# Antibody Fv variants against ribonuclease VapC

The target is the bacterial ribonuclease VapC.

Target sequence: MVILDTNVLSELMRPVPEQVVAAWADSQPRRSLYTATIVQAEILAGVATLPKGQRRQLLEQRVRAIFDEVLSDRVLPISEGAAKCYAQIYAVRRDLGRPISMPDGFIAAVAMEHGATIATRDTGGFEGLGLQLINPWRA

Starting Fv, numbered sequentially along each chain: VH: QVQLVQSGAEVKKPGSSVKVSCKASGYTGTYSTISWVRQAPGQGLEWIGGIIPIIGTANYNAKFQGRVTITVDKSTTTAYMELSSLRSEDTAVYFCARVYFDESGSFKIVWGQGTTVTVSS VL: DIQMTQSPSSLSASVGDRVTITCKASQSVSDYLAWYQQKPGKAPKFLIYAASILASGVPDRFSGSGSGTDFTLTISSLQPEDFATYFCQQSFSDVRTFGQGTKLEIK

All structures and binding outcomes here are computed predictions, not measurements.

## 1. VL Y32W

Predicted binding after VL Y32W is worse than that of the working design, initially the starting Fv. VL Y32 hydrogen-bonds to target E11, R121 and W137 (residues without VH or VL belong to the target). The mutant cannot be placed reliably, but losing the hydroxyl plausibly disrupts this network.

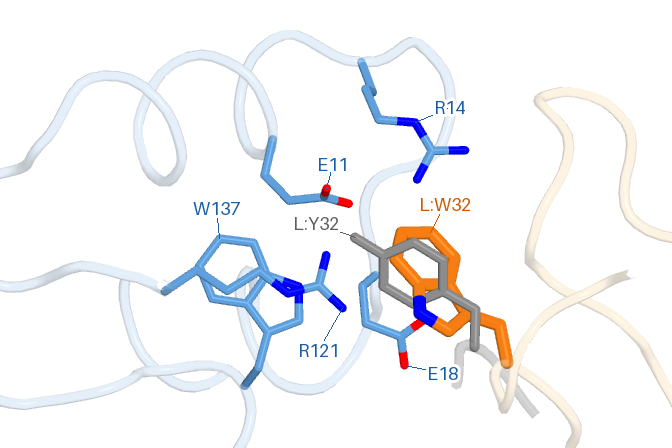
VL Y32W near E11, R121 and W137, with the old side chain gray, the new one orange and target residues blue. Only one of the repeated predictions is pictured each time, with dashes for its possible hydrogen bonds; the discussion ignores those that don't recur across predictions.

## 2. VL D94Y

Following VL D94Y, predicted affinity decreases relative to the working design. VL D94 forms a salt bridge with R14 and rests against P15. The mutant's pose is uncertain, but neutral tyrosine cannot supply that charge pairing, which may explain the decline.

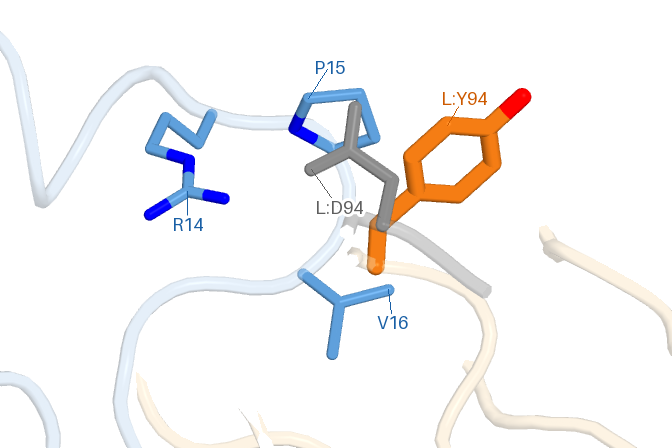
VL D94Y beside R14 and P15.

## 3. VH G29L+Y31F+F107V

VH G29L+Y31F+F107V produces modelled binding about equivalent to the working design's. VH L29 gains a backbone hydrogen bond to R30, and VH F31 reaches L12. However, the smaller VH V107 loses Q19 and A23, and VH Y27 and VH T30 lose hydrogen bonds to D26. Gains and losses may cancel, and the changes are not kept.

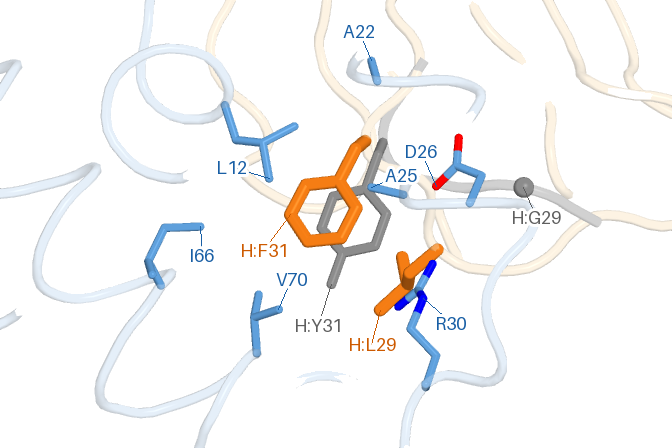
VH G29L+Y31F near L12, D26 and R30.

## 4. VH Y100H + VL S30Q+I53D

Computed binding after VH Y100H + VL S30Q+I53D is far worse than that of the working design. VH Y100 and VL S30 only graze the target, while VL I53 lies against R138. Aspartate might seem a natural partner for arginine, but without a reliable pose the cause remains unresolved.

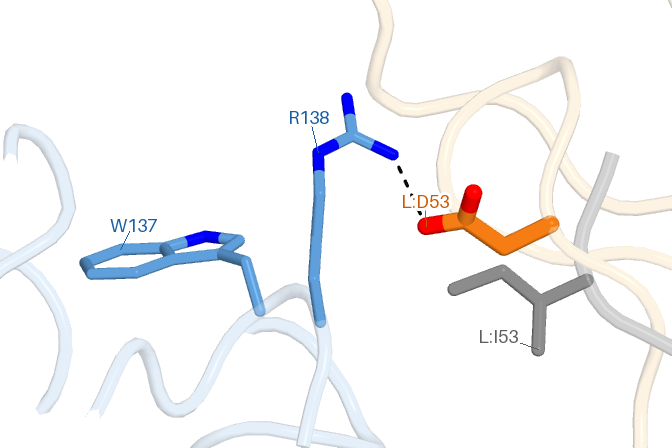
VL I53D beside W137 and R138.

## 5. VH Y27H + VL I53Y

Expected affinity following VH Y27H + VL I53Y falls below the working design's. Beforehand, VH Y27 hydrogen-bonds to D26 and VL I53 contacts R138. The new geometry is uncertain, and neither change can be singled out.

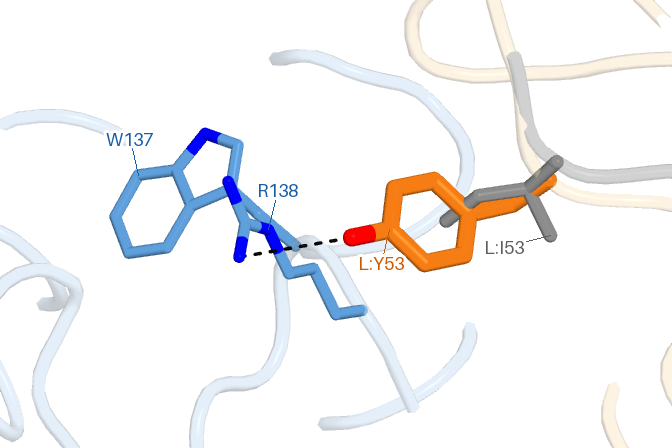
VL I53Y beside W137 and R138.

## 6. VH V99G

VH V99G produces much tighter predicted binding than the working design. Valine's packing against Q19 gives way to a backbone hydrogen bond with the same residue. Removing the branched side chain probably lets the polar glutamine reach the main chain. This mutant becomes the working design.

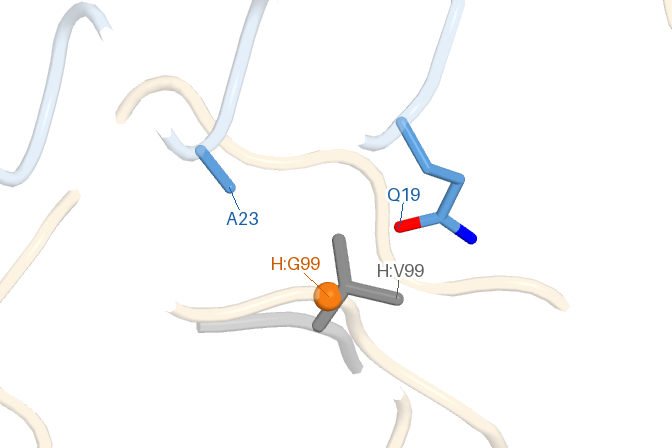
VH V99G near Q19 and A23.

## 7. VH Y31L+I54L

Modelled binding after VH Y31L+I54L is better than that of the working design. VH L31 trades tyrosine's contacts with L12, A22 and I66 for packing against A25, D26 and V70. VH L54 settles against A65 and E69, whereas isoleucine hardly reached the target. Elsewhere, VL R96 gains a salt bridge with E18 and VL Y32 loses its bond to E11. The leucines may fit these helical surfaces better, and both are carried forward.

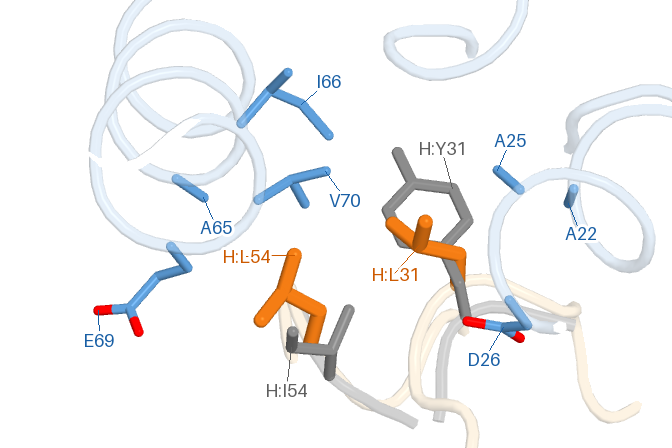
VH Y31L+I54L near A25, D26, A65, E69 and V70.

## 8. VH L54W+F101V + VL D94S

Following VH L54W+F101V + VL D94S, predicted affinity decreases sharply against the working design. VH W54 exchanges E69 for I66 and V70, VH V101 loses V20 and A139, and VL S94 lacks the R14 salt bridge. VL Y32 also leaves W137. Reduced hydrophobic coverage and lost charge pairing may both contribute.

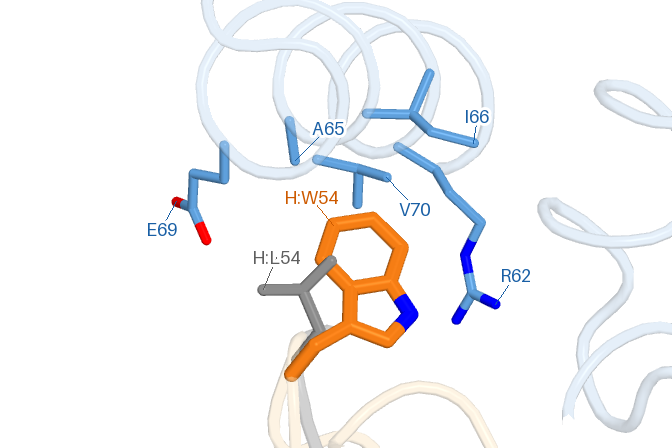
VH L54W near A65, I66, E69 and V70.

## 9. VH G29F+R98Q + VL F92E

Compared with the working design, VH G29F+R98Q + VL F92E produces roughly equivalent computed binding. Both VH positions remain marginal to the interface. VL E92 preserves the hydrogen bond to R14 through its backbone, which may explain why the side chain can vary. The changes are not kept.

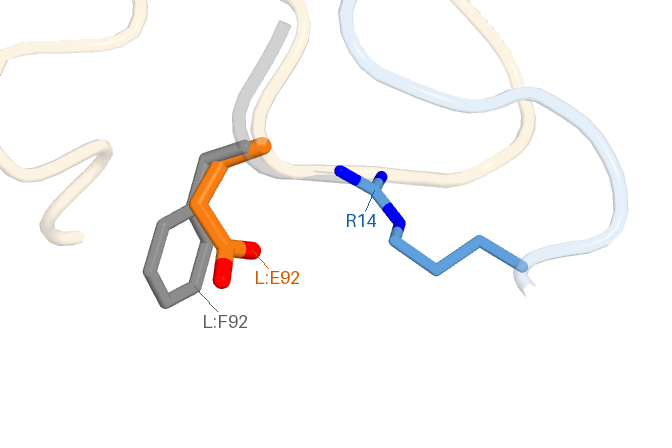
VL F92E beside R14.

## 10. VH F101P + VL I53Y

Predicted binding after VH F101P + VL I53Y is worse than that of the working design. VH P101 retains A23 and S27 but loses V20, W24 and A139. VL Y53 adds a hydrogen bond to R138, apparently too little to offset the lost aromatic packing.

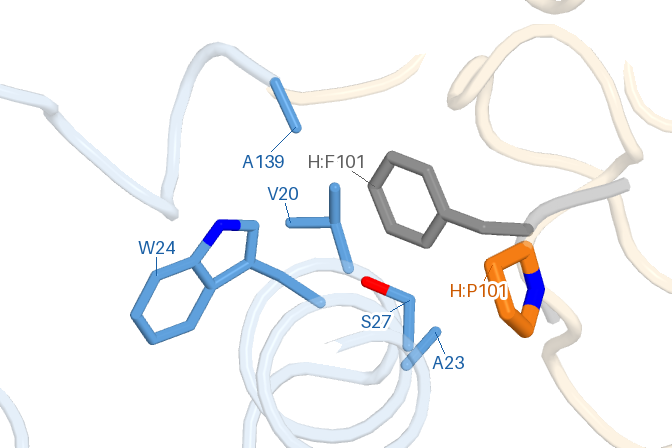
VH F101P among V20, A23, W24, S27 and A139.

## 11. VL Y49R

Following VL Y49R, modelled affinity stays near that of the working design, which is retained. Arginine preserves this framework position's contacts with V20 and A139 and adds a hydrogen bond to the W137 backbone. That gain may be offset as VL Y32 leaves W137 and VL R96 loses its E18 salt bridge.

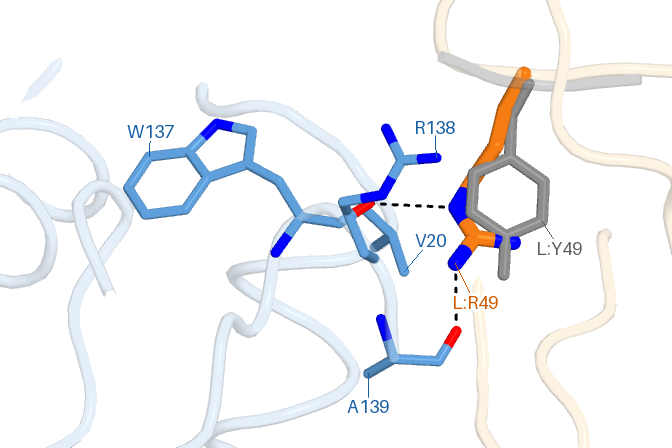
VL Y49R near V20, W137 and A139.

## 12. VH L31N+S32T + VL R96D

VH L31N+S32T + VL R96D produces far looser predicted binding than the working design. VH N31 gives up leucine's packing, and VH Y27 and VH T30 lose their bonds to D26, although VH T32 keeps its own. VL D96 loses the hydrogen bonds to the V16 and P17 backbone and the E18 salt bridge. Aspartate cannot replace arginine as a donor and may repel E18, though its share of the loss is unknown.

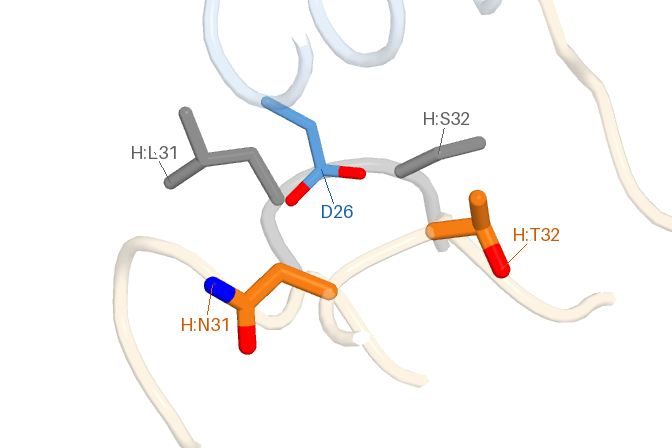
VH L31N+S32T near D26, with the old binder overlaid on the new pose.

## 13. VH L31R + VL D94R

Computed binding after VH L31R + VL D94R is far worse than that of the working design. VH R31 gains a salt bridge with D26 but leaves A25 and V70. VL R94 loses the salt bridge with R14 and now carries the same charge as that residue. The new ion pair apparently cannot compensate.

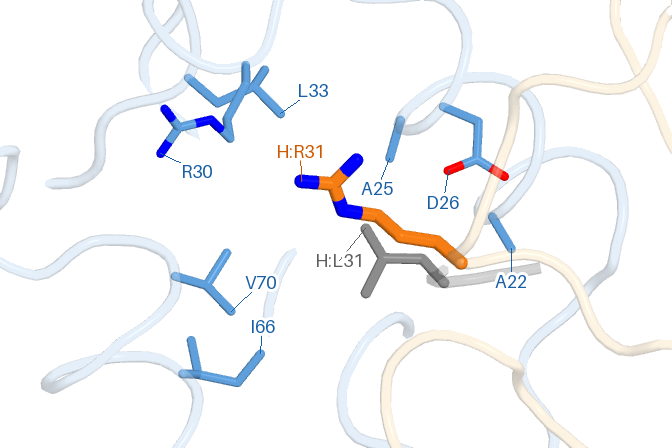
VH L31R near A25, D26 and V70.

## 14. VH L31G+R98F+F101Y

Expected affinity following VH L31G+R98F+F101Y drops far below the working design's. VH G31 only brushes the target, VH F98 makes no lasting contact, and VH Y101 hydrogen-bonds to the V20 backbone but loses S27. The pose shifts, bringing VH T33 onto Q19 and A23 while VH Y27 and VH T30 release D26. Weaker anchoring of CDR-H1 is a plausible contributor.

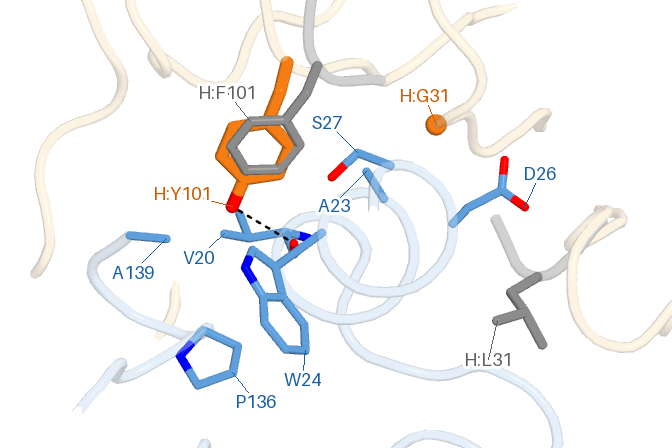
VH L31G+F101Y near V20, A23, W24, D26 and S27.

## 15. VH T30N

VH T30N produces predicted binding comparable to the working design's and is not kept. Asparagine retains the backbone hydrogen bond to D26 and adds a bond to R30, while VH G99 loses its bond to Q19. These effects may balance.

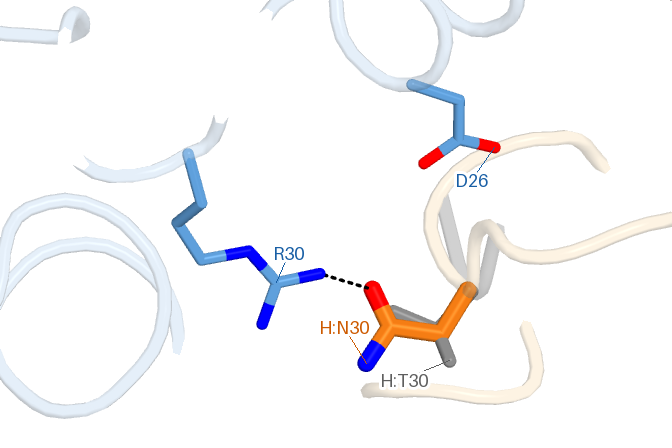
VH T30N beside D26 and R30.

## 16. VH T33P+I52V+I55Y

Modelled binding after VH T33P+I52V+I55Y is better than that of the working design. VH P33 extends packing from V16 to P17 and Q19, and VH V52 keeps P17. VH Y55 replaces a backbone bond to Q61 with a hydrogen bond to the L12 backbone, and covers A65 and I66 as well as R62. The broader packing probably outweighs reduced contact at VH L31 and the lost bond between VH G99 and Q19. All three changes are kept.

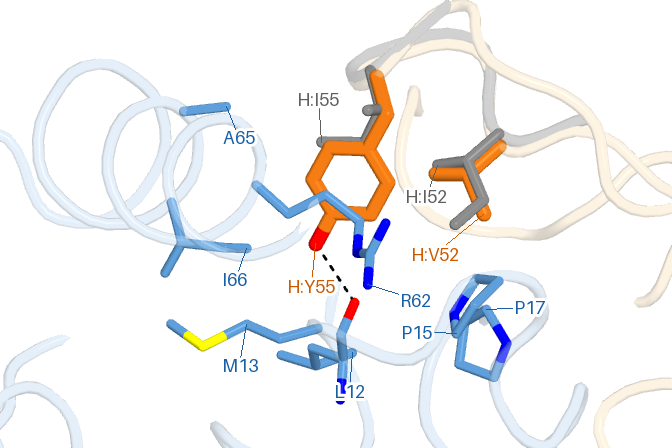
VH I52V+I55Y near L12, P17, R62, A65 and I66.

## Final design and target preferences

Mutant 16 is the best design overall, carrying VH Y31L+T33P+I52V+I54L+I55Y+V99G with VL unchanged. Its interface is modelled with confidence, and its predicted binding is far better than the starting Fv's.

Final sequence: VH: QVQLVQSGAEVKKPGSSVKVSCKASGYTGTLSPISWVRQAPGQGLEWIGGIVPLYGTANYNAKFQGRVTITVDKSTTTAYMELSSLRSEDTAVYFCARGYFDESGSFKIVWGQGTTVTVSS VL: DIQMTQSPSSLSASVGDRVTITCKASQSVSDYLAWYQQKPGKAPKFLIYAASILASGVPDRFSGSGSGTDFTLTISSLQPEDFATYFCQQSFSDVRTFGQGTKLEIK

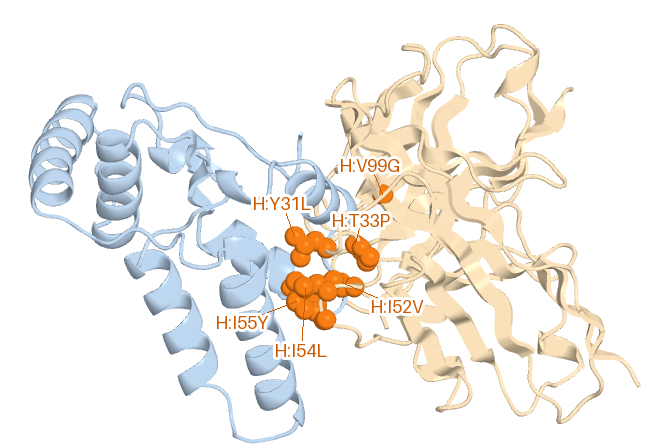
The final complex, with the target pale blue, the binder pale orange and side chains that differ from the start as orange spheres.

The predictions favor glycine over valine at VH 99 beside Q19, the only gain traced to a single change. Its hydrogen bond is not always present, so reduced bulk may be what matters. Evidence from combined changes favors hydrophobic coverage: VH L31 against V70, VH P33 over V16 and P17, VH L54 and VH Y55 along the helix bearing A65, and aromatic VH F101 across V20, W24 and A139.

The favored polar contacts are hydrogen bonds from CDR-H1 to D26, VL Y32 among E11, R121 and W137, acidic VL D94 opposite R14, and VL R96 as a donor to the V16 and P17 backbone. The predictions argue against tryptophan at VL 32 and removing the acid at VL 94. Less directly, they also argue against an acid at VL 96, small side chains at VH 101, and glycine, asparagine or arginine at VH 31.